Recognition of an anti-sigma factor antagonist by a nanobody

A helical surface that mixes leucines with polar and charged side chains poses a double problem: a binder must cover the hydrocarbon while leaving the polar groups either a partner or access to water. The site studied here, on an anti-sigma factor antagonist from Streptomycetaceae, was of this kind, and the binder was a nanobody (VHH). All structures and effects on binding were computed rather than measured.

Target sequence: MSTLGINVSEAPPRTTIALTGELDLETCPQVTTVTDELRLRGTTLRVDLSGVTFIGSTSLNMLLSLRLRAEAEGGTLELTGLQHQAERVLALTGTRDLFRILPSVPPVAPGVVGACC

Starting nanobody: DVQLVESGGGLVNPGGSLRLSCAASGRTSSITLMGWFRQAPGKEREFVVAIFSTGITLDAVSLEGRFTISRDNAKNTVYLQINSLRPEDTAVYYCASADRPSGLPRSYEDLFDYWGQGTLVTVSS

In silico complex, binder last:
Amino acid sequence: MSTLGINVSEAPPRTTIALTGELDLETCPQVTTVTDELRLRGTTLRVDLSGVTFIGSTSLNMLLSLRLRAEAEGGTLELTGLQHQAERVLALTGTRDLFRILPSVPPVAPGVVGACC
Amino acid sequence: DVQLVESGGGLVNPGGSLRLSCAASGRTSSITLMGWFRQAPGKEREFVVAIFSTGITLDAVSLEGRFTISRDNAKNTVYLQINSLRPEDTAVYYCASADRPSGLPRSYEDLFDYWGQGTLVTVSS
């Protein structure tokens, strides 16, 4: 049975949705239910896929629909945290150019930035 | 240099089904996406469904799964199966294609480069 965790973090002008688990026919509607409650005007919606090890047709359909809705409402959508399988799916389908995808960012050493000064 | 020809439109009863076809010709080897739009009288053209050459599909959620796209790669043809037809499905249906969508499209229409002439579907009321 598929399960999905959804965490929403708001730090205007950005809203981040972190997804953990499986994105498939059973779980994508849960994401849509959450995003239907969001006001996207003037915001950047970041979808963090770092906890998602598998995507397919249903996930791509949901993500593109969400991106186009964000554009229609006057916001934007970004993807981050794509794992290897997701990167391969986007490359093989030729759909990578349909999304704004953030580059991978190395972990920031936790004590260096905050502790030093 | 891509030509798209729709066929299969006509008059149908409510609750019926209809299959539209769109045959591509010309420089078809570069087509990566084919799809369907519709425009009802007095309305803006709206996205219905599309399929990538990989088999990945895009659906307009508002149409509740009554519209199914399929493709025959050997014939460079896509089909639109419309089930449970309603009077509000009356529209001109347009086929569209894209060689390689890019550039962060702002709408479904921005995905597509070439358009057919359209075929009329009338659902009796």

Residues are numbered sequentially along each chain, not by an antibody scheme. At the start, the nanobody's CDR2 loop lay against target Ser57, Asn61, Leu64, Thr93, Thr95 and Leu98. Its CDR3 loop met target Ser65, Arg67, Leu68 and the stretch from Leu98 to Arg100. Every swap was made in the nanobody, and each variant was built on and compared with the running best, initially the starting design.

1. I56M, in CDR2, was predicted to be neutral. Isoleucine had rested against target Ser57 and Thr93; methionine kept both contacts and also reached target Leu60. The longer, more flexible side chain fitted without evident advantage, and the swap was not kept.

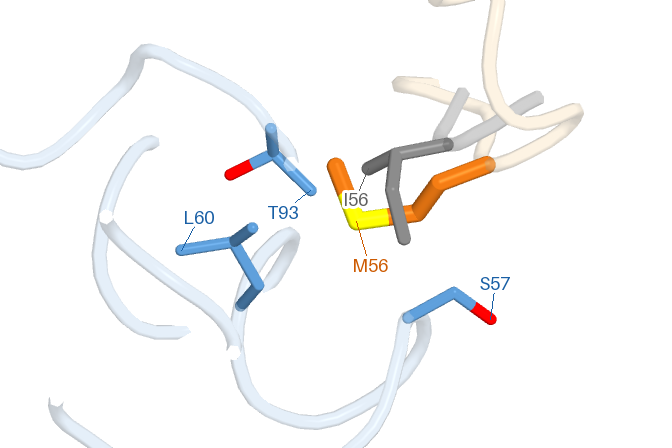
I56M beside target Ser57, Leu60 and Thr93, with the old side chain in gray, the new one in orange and target residues in blue. Throughout, dashed lines are the polar contacts of just the one model drawn; only those that persist from model to model count as bonds in the text.

2. D59E in CDR2, together with Y108L in CDR3, was predicted to weaken binding greatly. Asp59 had formed a backbone hydrogen bond with target Asn61, while Tyr108 had hydrogen-bonded to target Ser65 and lain against Leu68. The variant could not be placed reliably on the target, and this pair alone did not show which swap was responsible.

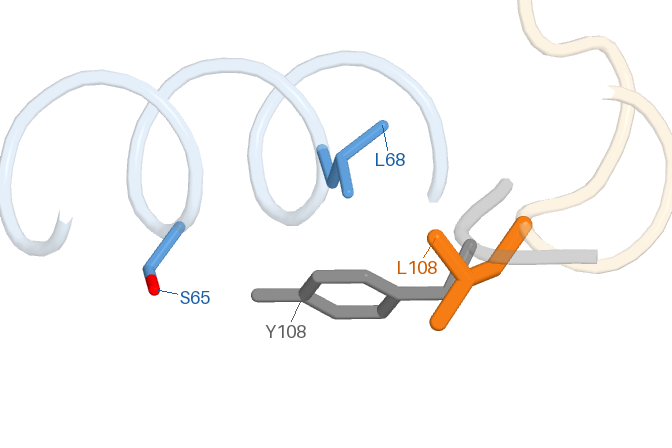
Y108L superimposed on the earlier design's pose, with target Ser65 and Leu68.

3. Y108L alone was predicted to be strongly deleterious, so the preceding loss did not require D59E. No dependable complex emerged. Leucine retained hydrophobic character but lacked the hydroxyl and ring, which had probably allowed tyrosine to serve both polar Ser65 and nonpolar Leu68 on the target.

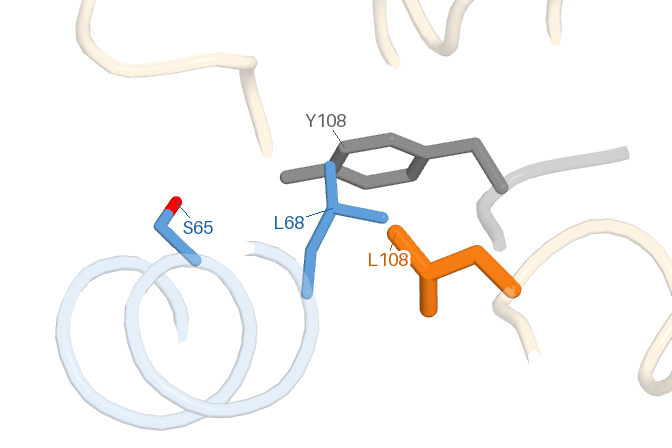
Y108L with target Ser65 and Leu68.

4. With P105E, in CDR3, predicted binding was reduced. Proline had contacted target Leu98 and made a backbone hydrogen bond to Arg67. Glutamate might in principle have paired with that arginine, but its position was uncertain. Losing the nonpolar ring, which also restrains the backbone, may have mattered more.

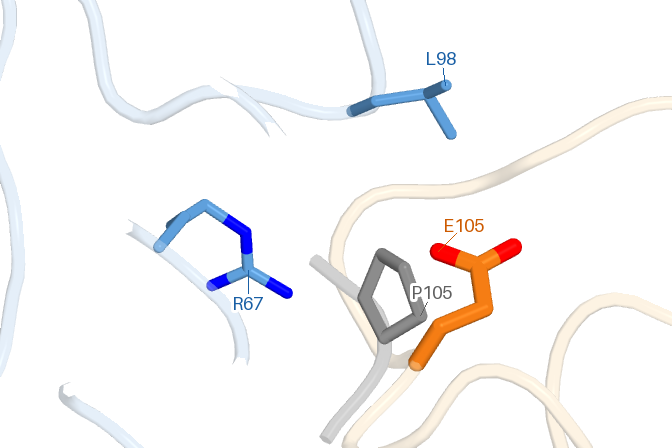
P105E laid onto the earlier design's pose, with target Arg67 and Leu98.

5. The CDR3 variant R106M was expected to be a weaker binder. Arginine had only grazed target Arg67, Leu68 and Glu71, and the variant gave no trustworthy structure, so direct contacts explained little. A lost electrostatic attraction to Glu71 was one possibility.

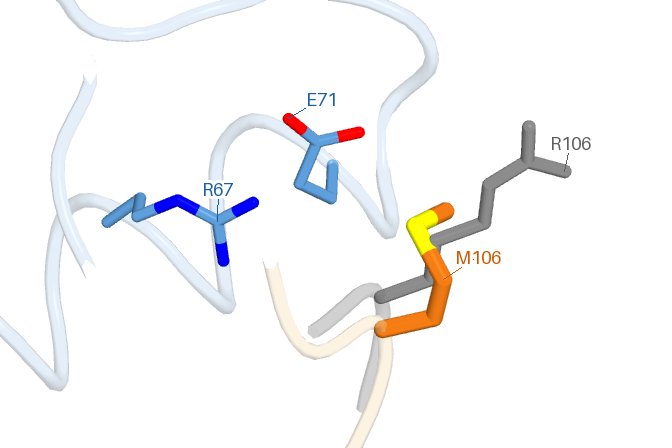
R106M near target Arg67 and Glu71.

6. Combining S102F and Y108T in CDR3 was predicted to make the nanobody bind far worse. Ser102 had made only marginal contact with target Asp97 and Leu98, and the new arrangement was unresolved. Threonine has a hydroxyl but was probably too short to replace tyrosine at target Ser65 and Leu68, although the added phenylalanine could also have contributed.

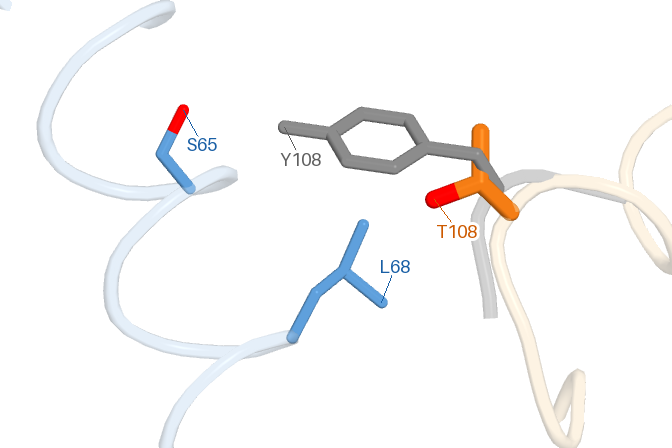
Y108T overlaid on the earlier design's pose, with target Ser65 and Leu68.

7. P101I with R106T, both in CDR3, was predicted to be deleterious. The pair removed a proline that lay against target Leu98 and the arginine near target Glu71, leaving no well-defined binding geometry. Since replacing Arg106 had already been unfavorable, the loss could not be assigned to isoleucine.

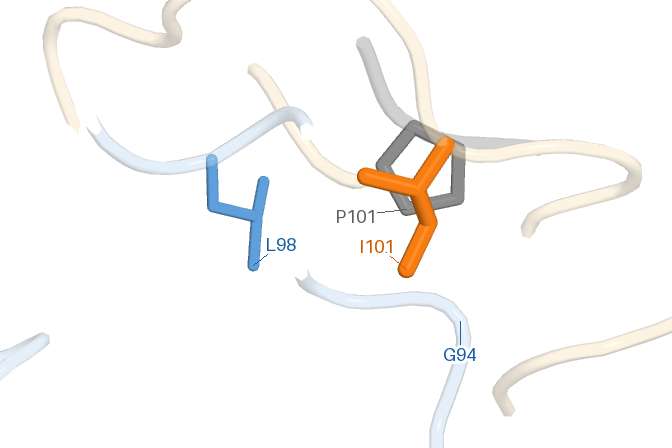
P101I beside target Gly94 and Leu98.

8. Predicted binding was sharply reduced by L58R, in CDR2. Leucine had sat against Asn61 and Leu64, on neighboring turns of a target helix. Arginine could not be located with confidence; its length and charge both seemed ill suited to that close-packed position.

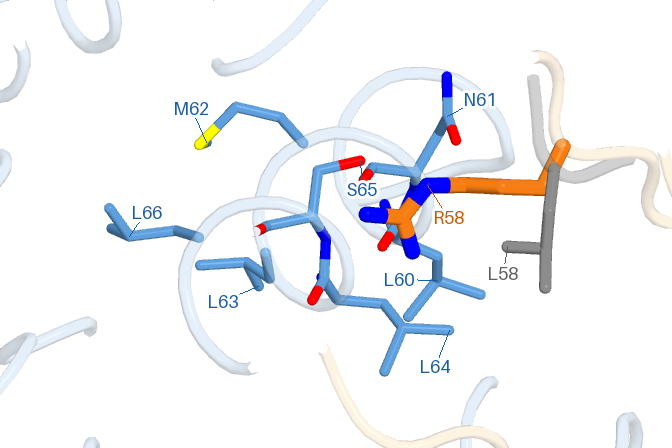
L58R laid onto the earlier design's pose, with the target helix from Leu60 to Leu66.

9. L58D was predicted to weaken binding severely. Again, no reliable arrangement replaced the leucine's contacts with target Asn61 and Leu64. Large losses with both a long cation and a short anion suggested that the position needed nonpolar packing and could not repay the cost of stripping water from a charge.

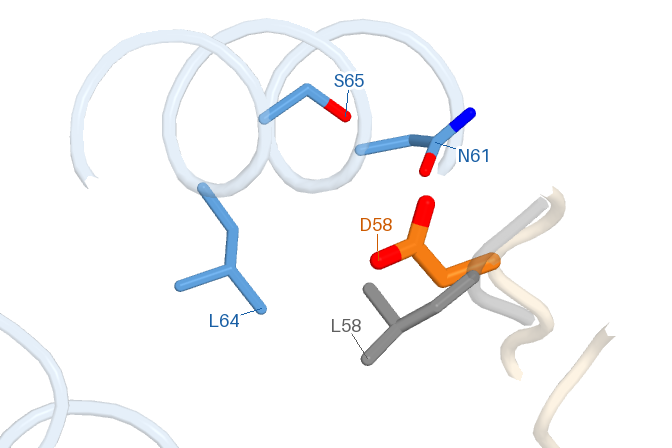
L58D superimposed on the earlier design's pose, with target Asn61, Leu64 and Ser65.

10. A variant carrying R100V and P105Y in CDR3 was predicted to bind worse. The nanobody's Arg100 had lightly brushed target Asp97, and Pro105 had engaged target Arg67 and Leu98. The result was consistent with a preference for proline at 105, but the complex was uncertain and the two swaps could not be separated.

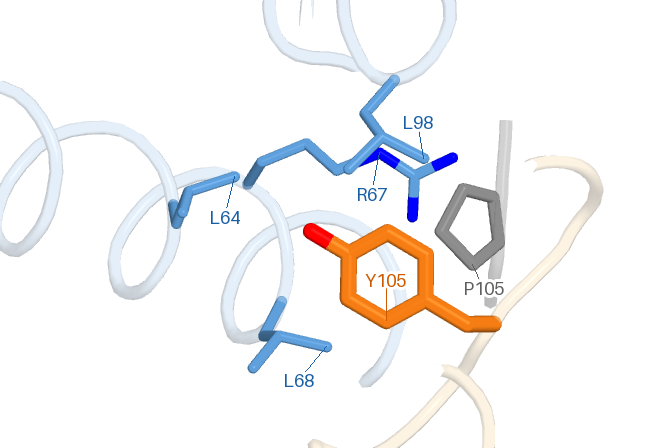
P105Y among target Leu64, Arg67, Leu68 and Leu98.

11. T54K, in CDR2, left predicted binding essentially unchanged. Threonine's packing against target Thr93 gave way to a glancing contact between lysine and target Leu92. The position was probably exposed enough for a charge to remain in water. The starting design stayed the running best.

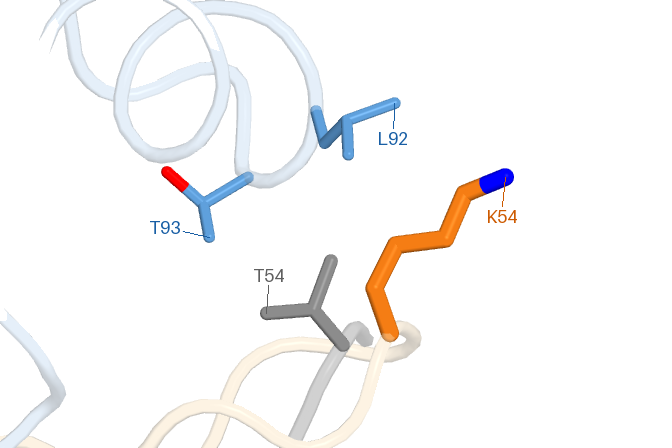
T54K near target Leu92 and Thr93.

12. P101V was predicted to weaken binding. Proline had touched target Leu98, whereas valine had no dependable placement. Because the two are similar in size and both nonpolar, the cause may have been shape: valine branches next to the backbone and lacks proline's ring.

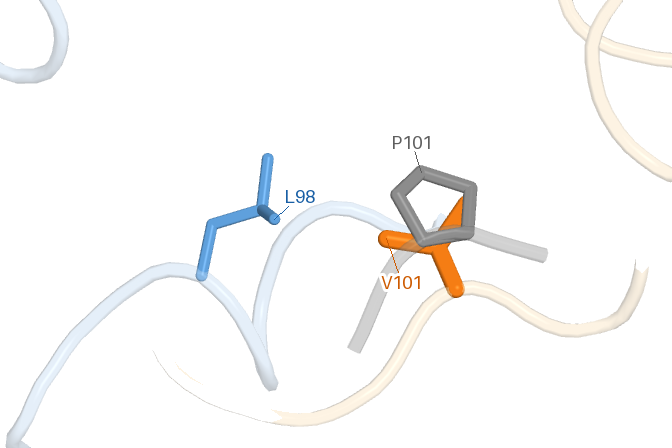
P101V beside target Leu98.

13. L104F, in CDR3, was predicted to strengthen binding greatly, and the variant became the running best. Leucine had contacted target Phe99 and Arg100; phenylalanine lay against target Glu71 instead. Elsewhere, nanobody Thr57 gained a backbone hydrogen bond to target Ser57, and nanobody Arg100 and Arg106 gained packing against target Gly94 and Glu71, respectively. The contact of Ile56 with target Thr93 and the backbone bond of Pro105 to target Arg67 were lost. With changes in both loops, the benefit may have come from a resettling of the interface as much as from the ring itself.

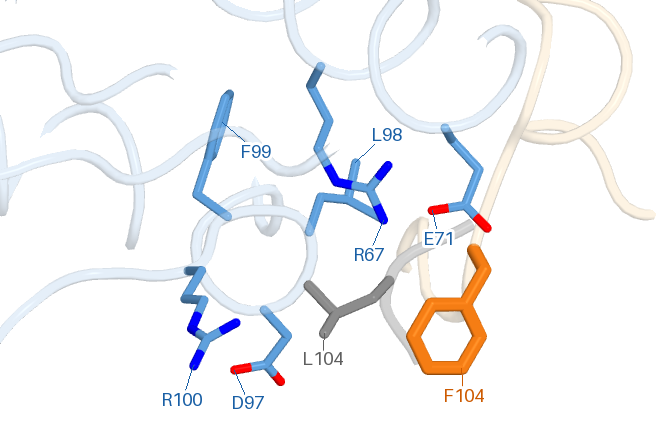
L104F with target Arg67, Glu71 and Asp97 through Arg100.

14. T54F in CDR2 and F104P in CDR3 were together predicted to be highly deleterious. In the running best, Thr54 had met target Leu92 and Phe104 had met target Glu71; the variant yielded no convincing complex. Proline removed the newly acquired ring and may have distorted the loop, though a penalty from bulk at 54 could not be excluded.

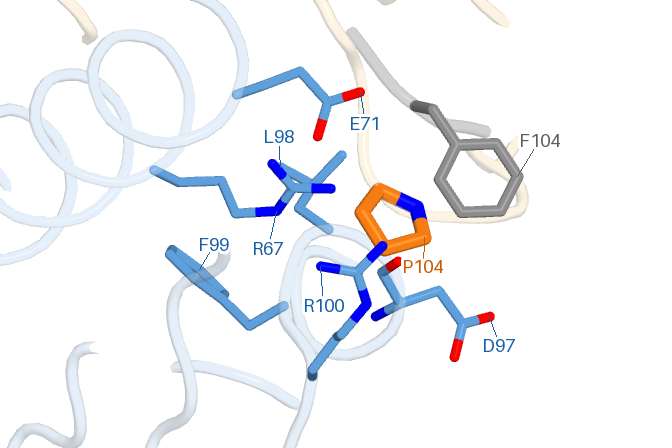
F104P with target Arg67, Glu71 and Asp97 through Arg100.

15. S107V, in CDR3, was expected to give a much weaker binder. Serine had scarcely reached target Leu68, and valine's position could not be established, so the contacts did not account for the loss. A small polar residue may have supported the loop's shape between Arg106 and Tyr108.

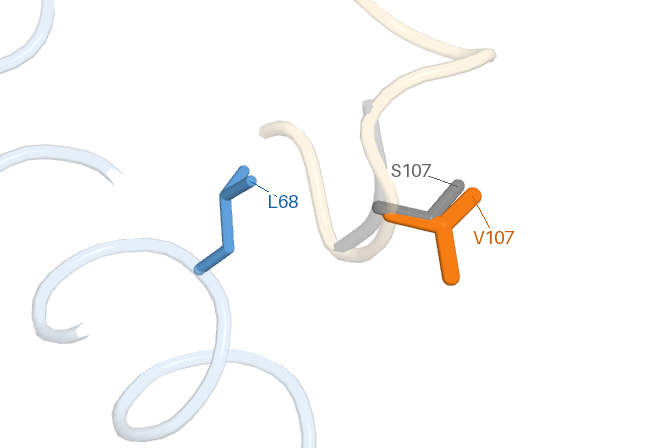
S107V near target Leu68.

16. P101L was predicted to be beneficial and joined L104F in the running best. Leucine kept the contact with target Leu98 and extended to Gly94, which nanobody Arg100 relinquished. Nanobody Gly103 gained a backbone hydrogen bond to target Arg67, and Leu111 regained its starting contact with target Leu98. Leucine branches farther from the backbone than valine or isoleucine, which may have suited this spot. Those residues had been tried before L104F, however, and isoleucine only with a second swap, so the comparison was imperfect.

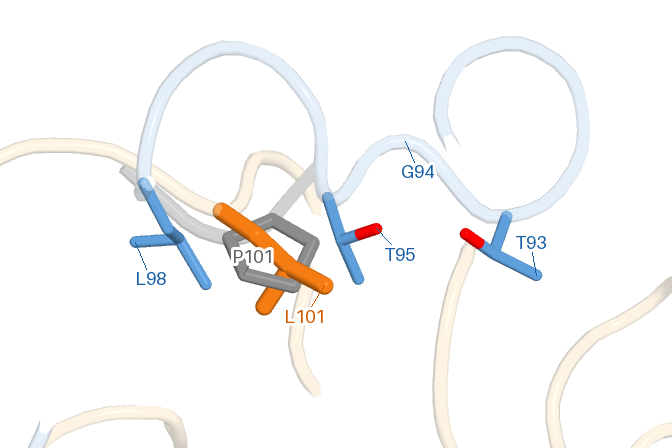
P101L among target Thr93, Gly94, Thr95 and Leu98.

17. With T54V and I56F in CDR2, predicted binding was improved, and both swaps were kept. Valine retained threonine's contact with target Leu92 and added Thr93. Isoleucine had by then been touching target Ser57 and, once again, Thr93; phenylalanine held both and added target Gly56 and Val89. Broader nonpolar coverage was a plausible explanation, but neither swap could be credited alone.

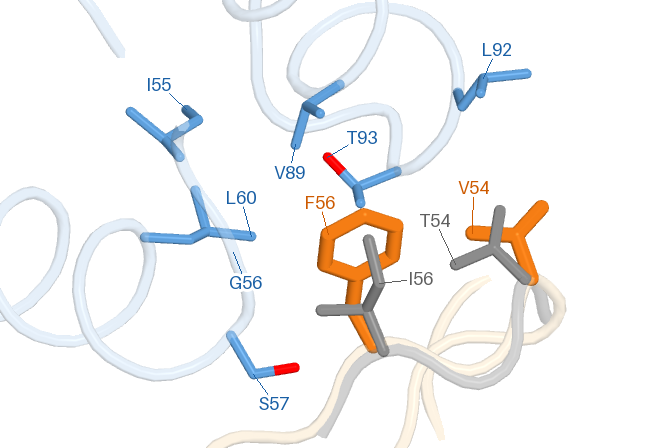
T54V and I56F with target Gly56, Ser57, Val89, Leu92 and Thr93.

The best design overall carried T54V, I56F, P101L and L104F. It was predicted to bind far better than the starting nanobody, and its interface was modelled with confidence.

Final nanobody: DVQLVESGGGLVNPGGSLRLSCAASGRTSSITLMGWFRQAPGKEREFVVAIFSVGFTLDAVSLEGRFTISRDNAKNTVYLQINSLRPEDTAVYYCASADRLSGFPRSYEDLFDYWGQGTLVTVSS

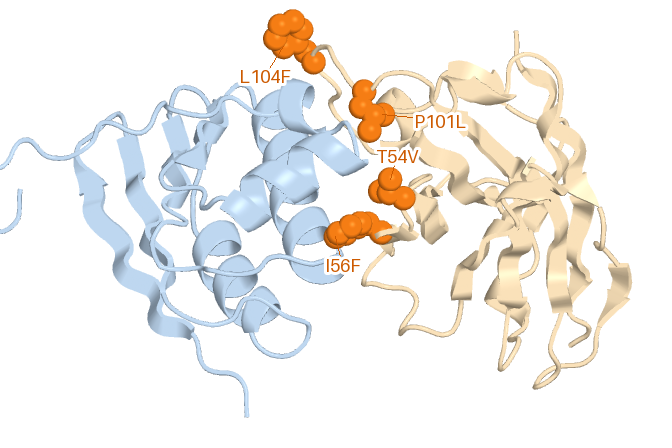
The whole final complex, with the target in pale blue, the nanobody in pale orange and the side chains changed from the start as orange spheres.

On the CDR2 side, the predictions favored a nonpolar face supported by backbone hydrogen bonds to target Ser57 and Asn61. Leu58 lay against target Asn61 and Leu64, and Phe52, which was never varied, covered target Leu60, Thr93 and Thr95. Positions 54 and 56 were more permissive, and fared best with valine and an aromatic ring together over target Val89, Leu92 and Thr93.

In CDR3, they favored an aromatic ring at 104 beside target Glu71 and, with that ring present, leucine at 101 against target Gly94 and Leu98. Proline at 105 bridged target Leu68 and Leu98. Tyrosine at 108 combined packing against target Leu68 with hydrogen bonds to Asn61 and Ser65. The loop's arginines lay near acidic partners: Arg100 formed a salt bridge with target Asp97, while Arg106 rested on target Glu71 and hydrogen-bonded to the backbone of Ala72.

The predictions argued against charge at 58, valine at 101 or 107, and replacement of Pro105, Arg106 or Tyr108. Hydrophobicity alone was therefore an unreliable guide: the favored designs extended nonpolar contact at selected positions while keeping the polar and conformationally restrained residues around them.